The target is a heavy-metal-associated domain-containing protein from Deinococci, or possibly one domain of it. Its site spans a helix bearing methionine and arginine side chains and the largely nonpolar strands beside it.

Target sequence: MKASRVLIGVRGMDREAGQRVAAALEAMNGVSRATPDDGQVEVHYDPSLLTVMDLIRAVRKQGFLAGML

Starting minibinder, 87 residues: PSPEEILQKIAEAVKNTPKAVAKRAASLLEGAKNPEEVVSALRKVIEESGSKELEEFLKIIKEAAKSEPGLWKEYKFQFIFLASAAQ

This is the structural model for those sequences.
Amino acid sequence: MKASRVLIGVRGMDREAGQRVAAALEAMNGVSRATPDDGQVEVHYDPSLLTVMDLIRAVRKQGFLAGML
Amino acid sequence: PSPEEILQKIAEAVKNTPKAVAKRAASLLEGAKNPEEVVSALRKVIEESGSKELEEFLKIIKEAAKSEPGLWKEYKFQFIFLASAAQ
């Protein structure tokens, strides 16, 4: 059991945007789960495959102001 | 130090900065397009406030700019997000 968990805050994320962000994250190699909730997304990932910065970049690429909580 | 550790240091710096000072800094940082403009903006607010937390953030930006392209920008956005979210 070798997963890390991070909370990424996302400014202005409604439900539809949250589903889109979660789908984009789950498409990344090394992300096992992304759960959007109330302006943030909880991400479970394999730290040997990607970093928190990679996850934040992916969210920002969707057009959101975002950061690690 | 890892980028994750630096992101956490930035979060702590924002937490320990008075809201008005953090908001002022975030506002100037939104317009900064290169590391030199980020440094200039931070120095301005440091002179106005005496903030040691912003001095730490300035060091982070300078080091990031020497380390790899674009890293300073990611750290800038971490600050801006947290300073804006601390409403």
């Amino acid at each position: 059991m070798k997963a890390s968990r991070v909370l990424i805050g996302v400014r202005g994320m409604d439900r539809e945007a949250g589903q889109r962000v979660a789908a984009a994250l789950e498409a990344m190699n090394g992300v096992s789960r992304a759960t959007p909730d109330d302006g943030q997304v909880e991400v479970h990932y394999d730290p040997s495959l990607l970093t928190v910065m990679d996850l934040i970049r992916a969210v920002r690429k969707q057009g959101f102001l975002a950061g690690m909580l | 130090p890892s980028p994750e550790e630096i992101l956490q240091k930035i979060a702590e710096a924002v937490k320990n900065t008075p809201k008005a000072v953090a908001k002022r800094a975030a506002s100037l940082l939104e317009g900064a397009k290169n590391p030199e403009e980020v440094v200039s903006a931070l120095r301005k607010v440091i002179e106005e406030s005496g903030s040691k937390e912003l001095e730490e953030f300035l060091k982070i930006i300078k080091e990031a700019a020497k380390s790899e392209p674009g890293l300073w920008k990611e750290y800038k956005f971490q600050f801006i997000f947290l300073a804006s979210a601390a409403q």

The binder's helix 1 rests against target Val52, Met53 and Met68, while its helix 5 runs from target Arg57 and Arg60 across the strands to Arg11. All structures and binding effects here are model predictions, not experimental findings. Each round mutates the parent, the best binder so far.

## Round 1: positions 7 and 75

The variant with leucine 7 to methionine and tyrosine 75 to tryptophan is predicted to bind less favorably than the parent. In helix 1, Met7 still touches target Met53 and Met68, but in helix 5, Trp75 loses tyrosine's contact with Met53. Binder Glu68 also loses its salt bridge to target Arg57, and binder Glu74 gives up some contacts. Neither mutation can be blamed alone, and both are dropped.

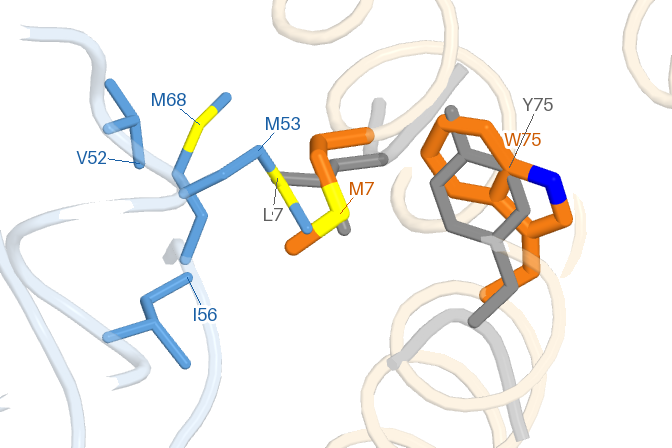
Leucine 7 to methionine and tyrosine 75 to tryptophan, with old side chains gray, new ones orange, and target Val52, Met53, Ile56 and Met68 blue. Only one of the repeated predictions is pictured each time, with dashes for its possible hydrogen bonds; the text follows the consensus of the predictions, so the two can differ.

## Round 2: position 78

The predicted outcome of glutamine 78 to methionine is a large loss of binding. Gln78, in helix 5, lies against target Met68 and hydrogen-bonds to its backbone. Methionine has similar reach but lacks the amide, which may explain why the variant cannot be placed reliably on the target. Glutamine stays.

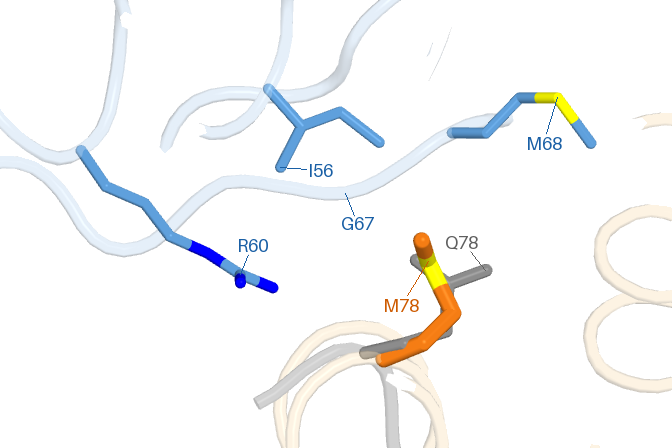
Glutamine 78 to methionine, with target Gly67 and Met68.

## Round 3: positions 71 and 74

Leucine 71 to methionine with glutamate 74 to phenylalanine has little effect on predicted binding. Both lie in helix 5, where residue 71 only grazes the target before and after. Phe74 gives up salt bridges to target Arg57 and Arg60 but lies against both, as well as Met53 and Ile56. Nonpolar contact may offset the lost charge pairing. The parent stands.

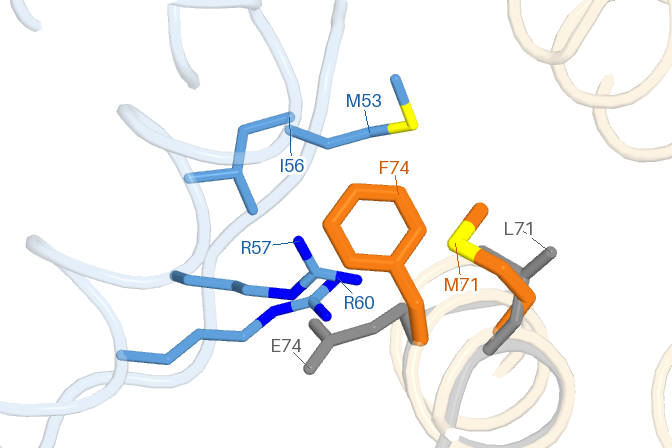
Leucine 71 to methionine and glutamate 74 to phenylalanine, with target Met53, Ile56, Arg57 and Arg60.

## Round 4: position 78

For glutamine 78 to aspartate, computed binding is much lower, and no dependable complex emerges. Aspartate is shorter, charged and unable to donate a side-chain hydrogen bond, so it probably suits the backbone of target Met68 poorly. It is discarded.

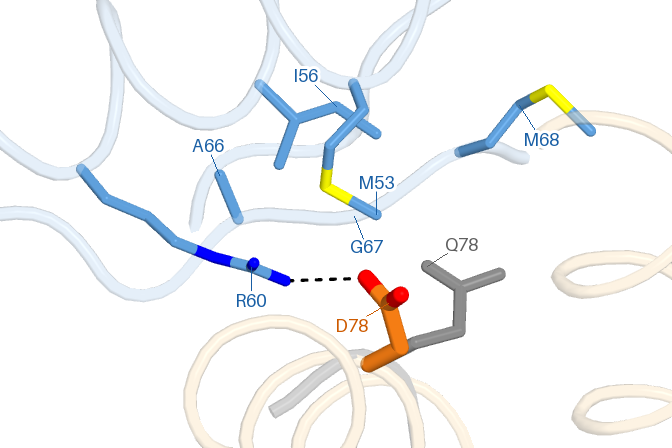
Glutamine 78 to aspartate, with target Ala66, Gly67 and Met68.

## Round 5: position 74

The glutamate 74 to tryptophan variant is predicted to bind far less favorably than the parent, and its placement is uncertain. Lost charge alone seems an unlikely cause, since phenylalanine is tolerated in round 3. The larger indole may not fit against the target helix. Glutamate is retained.

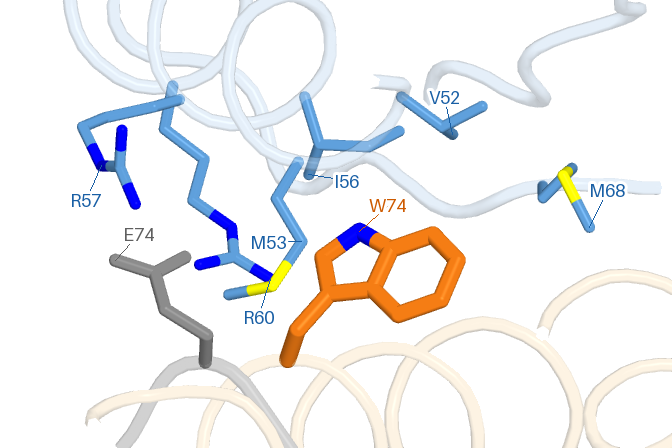
Glutamate 74 to tryptophan, with target Met53, Arg57 and Arg60.

## Round 6: positions 74 and 78

The modelled outcome of glutamate 74 to tryptophan with glutamine 78 to histidine is a large loss. The pair replaces the binder's partners for the target's helical arginines and Met68 backbone, leaving no trustworthy bound structure. Trp74 is damaging by itself, so histidine's share is unknown. Neither is kept.

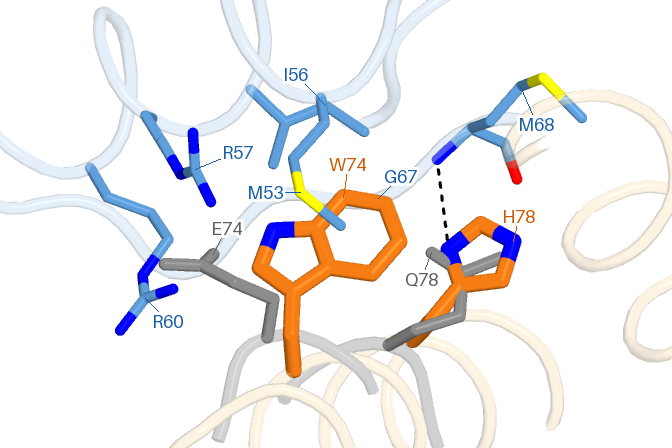
Glutamate 74 to tryptophan and glutamine 78 to histidine, with target Arg57, Arg60 and Met68.

## Round 7: position 77

Phenylalanine 77 to leucine greatly improves predicted binding. Either side chain reaches from helix 5 to target Arg60. Elsewhere, binder Pro3 gains contact with target Met53, and binder Phe81 loses target Val10. The smaller leucine may fit more easily along the arginine's hydrocarbon stem, though the contacts do not explain so large a gain. Leu77 joins the parent.

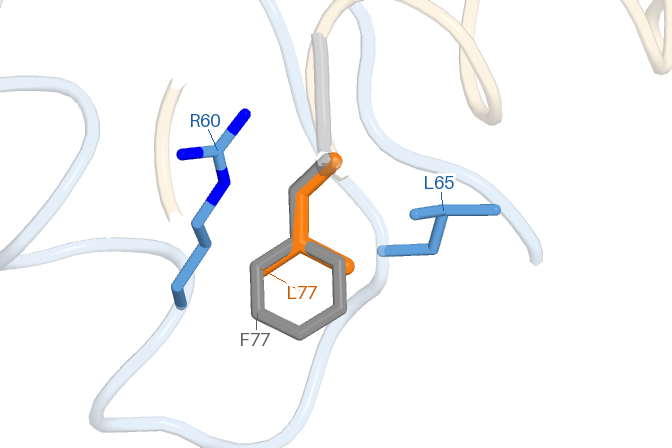
Phenylalanine 77 to leucine, with target Arg60 and Leu65.

## Round 8: position 81

For phenylalanine 81 to serine, predicted binding is much lower. From helix 5, the ring covers target Gly9, Leu65, Ala66, Gly67 and Leu69. Glycines leave a strand surface open to a flat aromatic group, and small, polar serine presumably cannot cover it. The variant has no reliable placement, and phenylalanine stays.

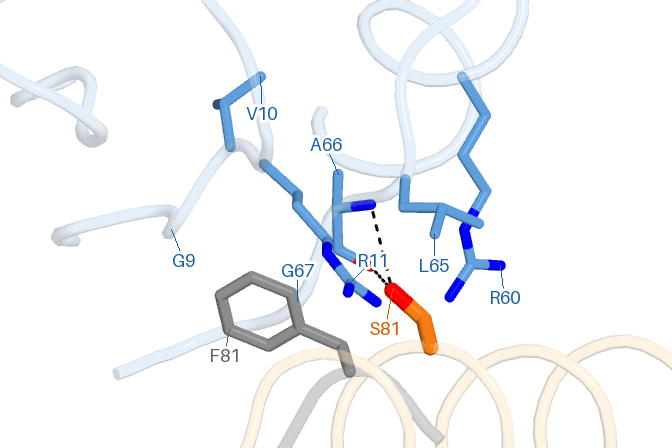
Phenylalanine 81 to serine, with target Gly9, Leu65, Ala66 and Gly67.

## Round 9: position 7

The leucine 7 to arginine variant is expected to bind far less favorably than the parent. Leu7 sits against target Met53 and Met68, nonpolar surroundings where burying a charge is likely costly. The new complex is too uncertain to interpret, and the mutation is dropped.

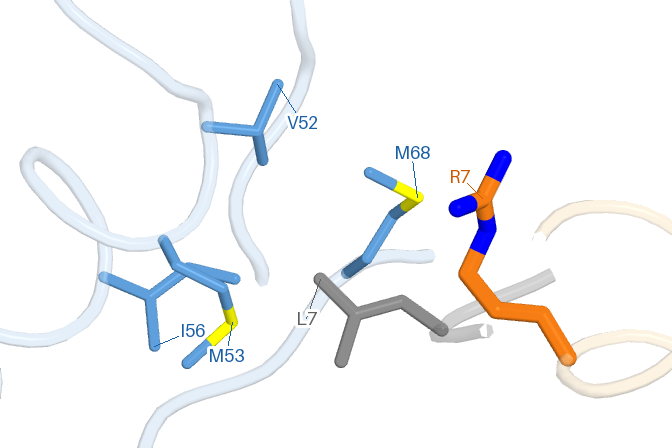
Leucine 7 to arginine, with target Met53 and Met68.

## Round 10: position 74

The predicted outcome of glutamate 74 to aspartate is an improvement. Asp74 keeps the salt bridges to target Arg57 and Arg60, the backbone hydrogen bond to Arg60 and the contact with Met53. Binder Pro3 and Gln8 lose their target contacts. A shorter acid may pay less to hold still, but the contacts themselves show no clear cause. Asp74 is carried forward.

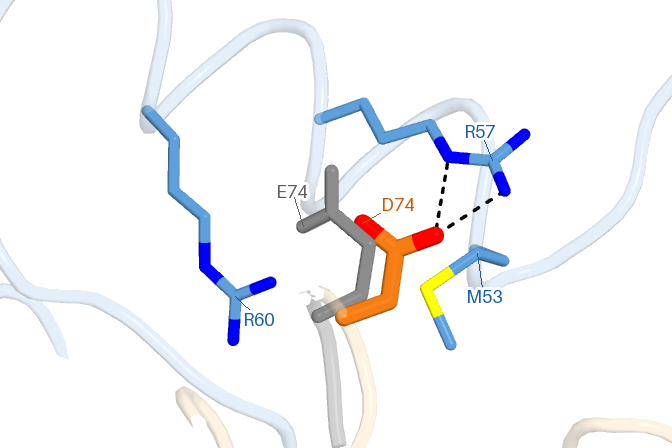
Glutamate 74 to aspartate, with target Met53, Arg57 and Arg60.

## Round 11: position 85

Alanine 85 to lysine leaves computed binding about the same. At the end of helix 5, alanine only brushes target Arg11, whereas lysine reaches target Leu69. A positive charge near the arginine might cancel the value of that contact. The parent is unchanged.

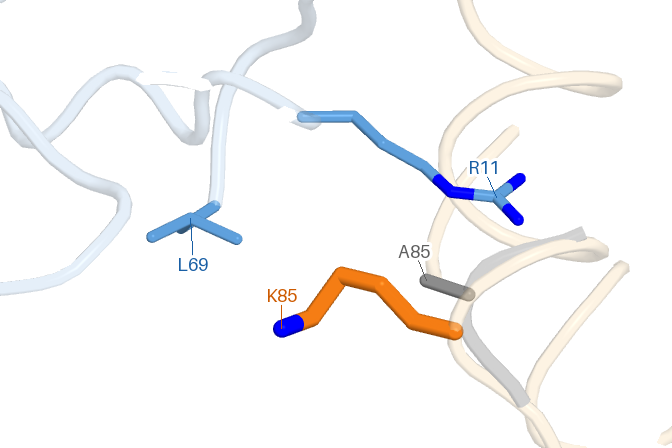
Alanine 85 to lysine, with target Arg11 and Leu69.

## Round 12: position 78

For glutamine 78 to asparagine, modelled binding is much lower. Asn78 still touches target Gly67 and hydrogen-bonds to the Met68 backbone, but no longer nestles against Met68. Binder Phe81 regains target Val10. Taken with round 2, this suggests that the position needs both an amide and glutamine's length. Gln78 remains.

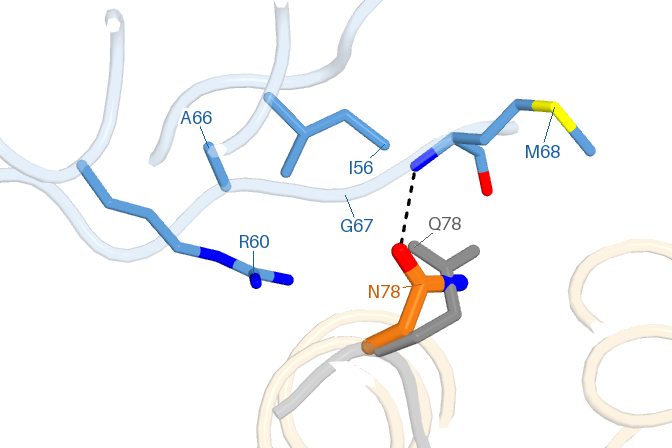
Glutamine 78 to asparagine, with target Gly67 and Met68.

## Round 13: positions 74 and 75

The variant with aspartate 74 to tryptophan and tyrosine 75 to tryptophan is predicted to bind far less favorably than the parent, with no credible bound arrangement. The acid that pairs with target Arg57 and Arg60 is gone, and adjacent indoles may crowd target Met53. Their effects cannot be separated, and both are dropped.

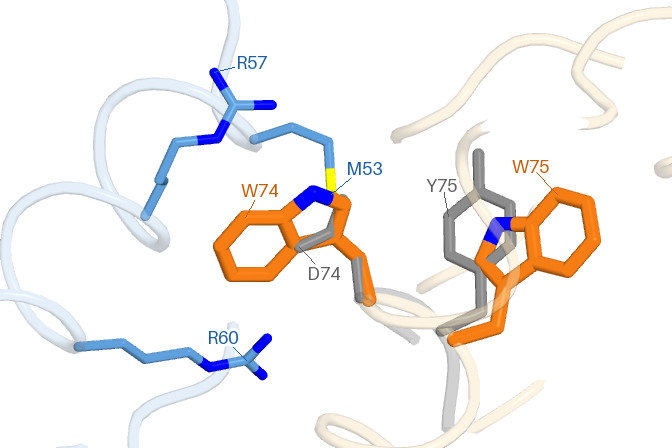
Aspartate 74 and tyrosine 75 each to tryptophan, with target Met53, Arg57 and Arg60.

## Round 14: position 7

The computed outcome of leucine 7 to proline is a large loss. Pro7 keeps contact with target Met68 but not Met53. Proline also lacks the backbone hydrogen that helical bonding requires, so it may distort helix 1. Leucine stays.

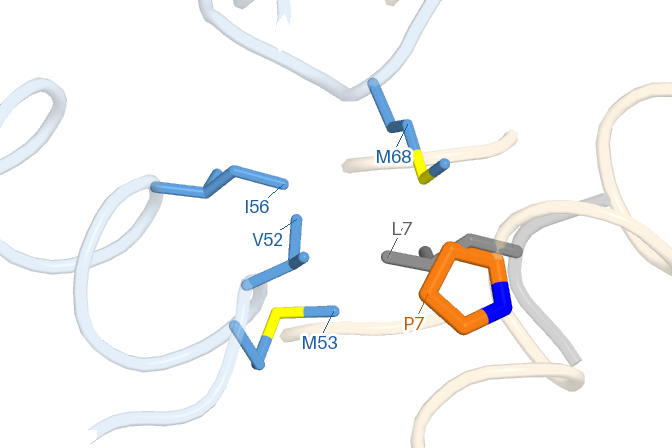
Leucine 7 to proline, with target Met53 and Met68.

## Round 15: position 66

Lysine 66 to glutamate has essentially no effect on predicted binding. This binder position, in helix 4, makes no lasting target contact with either residue, which probably explains why reversing its charge matters little. The parent keeps lysine.

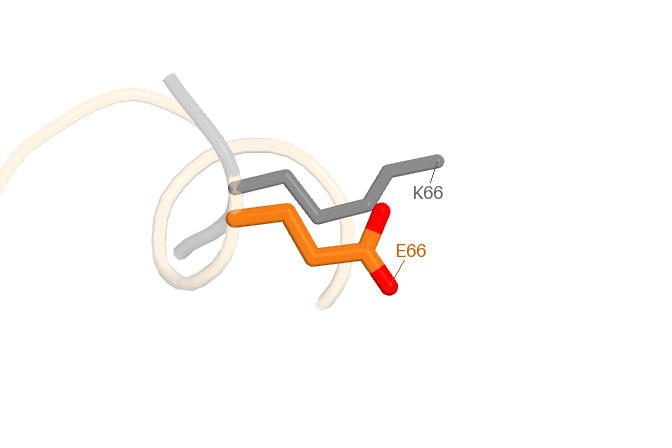
Lysine 66 to glutamate, with no target residue near enough to draw.

## Round 16: positions 85 and 86

For alanine 85 to leucine with alanine 86 to leucine, predicted binding is higher. Leu85 skims target Arg11, as alanine does, and now Leu69 too. Residue 86, in the loop after helix 5, has no persistent target contact before or after. Such faint contacts do not explain the gain, and neither mutation can be credited alone. Both are kept.

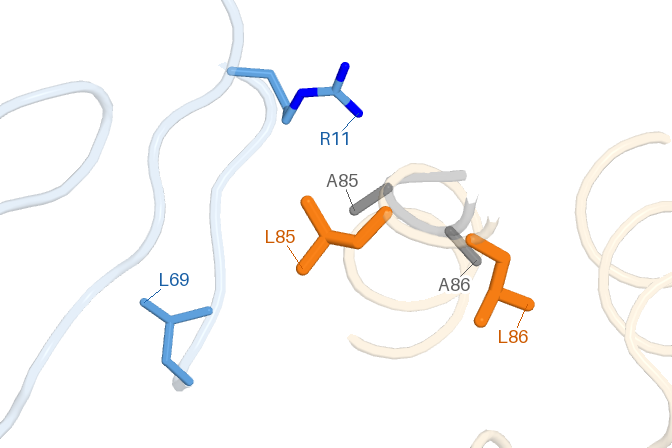
Alanines 85 and 86 to leucine, with target Arg11 and Leu69.

## What the predictions favor

The best design carries Asp74, Leu77, Leu85 and Leu86, and is predicted to bind far better than the start, with a confidently modelled interface.

Final sequence: PSPEEILQKIAEAVKNTPKAVAKRAASLLEGAKNPEEVVSALRKVIEESGSKELEEFLKIIKEAAKSEPGLWKDYKLQFIFLASLLQ

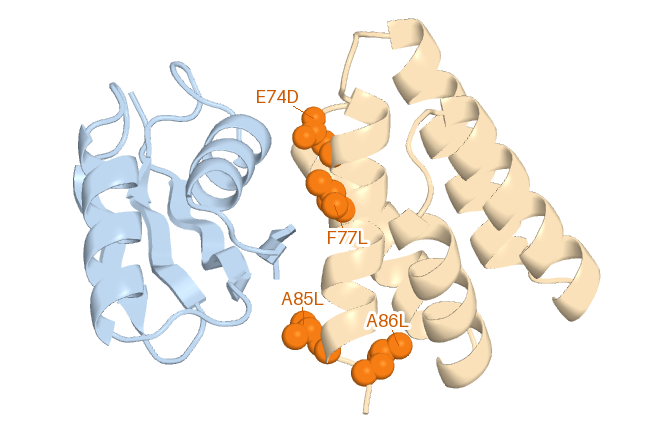
The final complex, with the target pale blue, the binder pale orange and side chains that differ from the start as orange spheres.

The predictions favor an interface carried by binder positions 7, 74, 77, 78 and 81. Leucine at 7 spans target Met53 and Met68. An acid at 74, preferably aspartate, pairs with target Arg57 and Arg60, although phenylalanine is tolerated alongside binder Met71. Leucine at 77 suits target Arg60 much better than phenylalanine does. Glutamine at 78 supplies both packing and a hydrogen bond at target Met68, and phenylalanine at 81 covers the strands around target Gly9 and Gly67. Leucines at binder positions 85 and 86 help as a pair, for unclear reasons.

The predictions argue against arginine or proline at 7, tryptophan at 74, serine at 81, and replacing Gln78, even with something as similar as asparagine.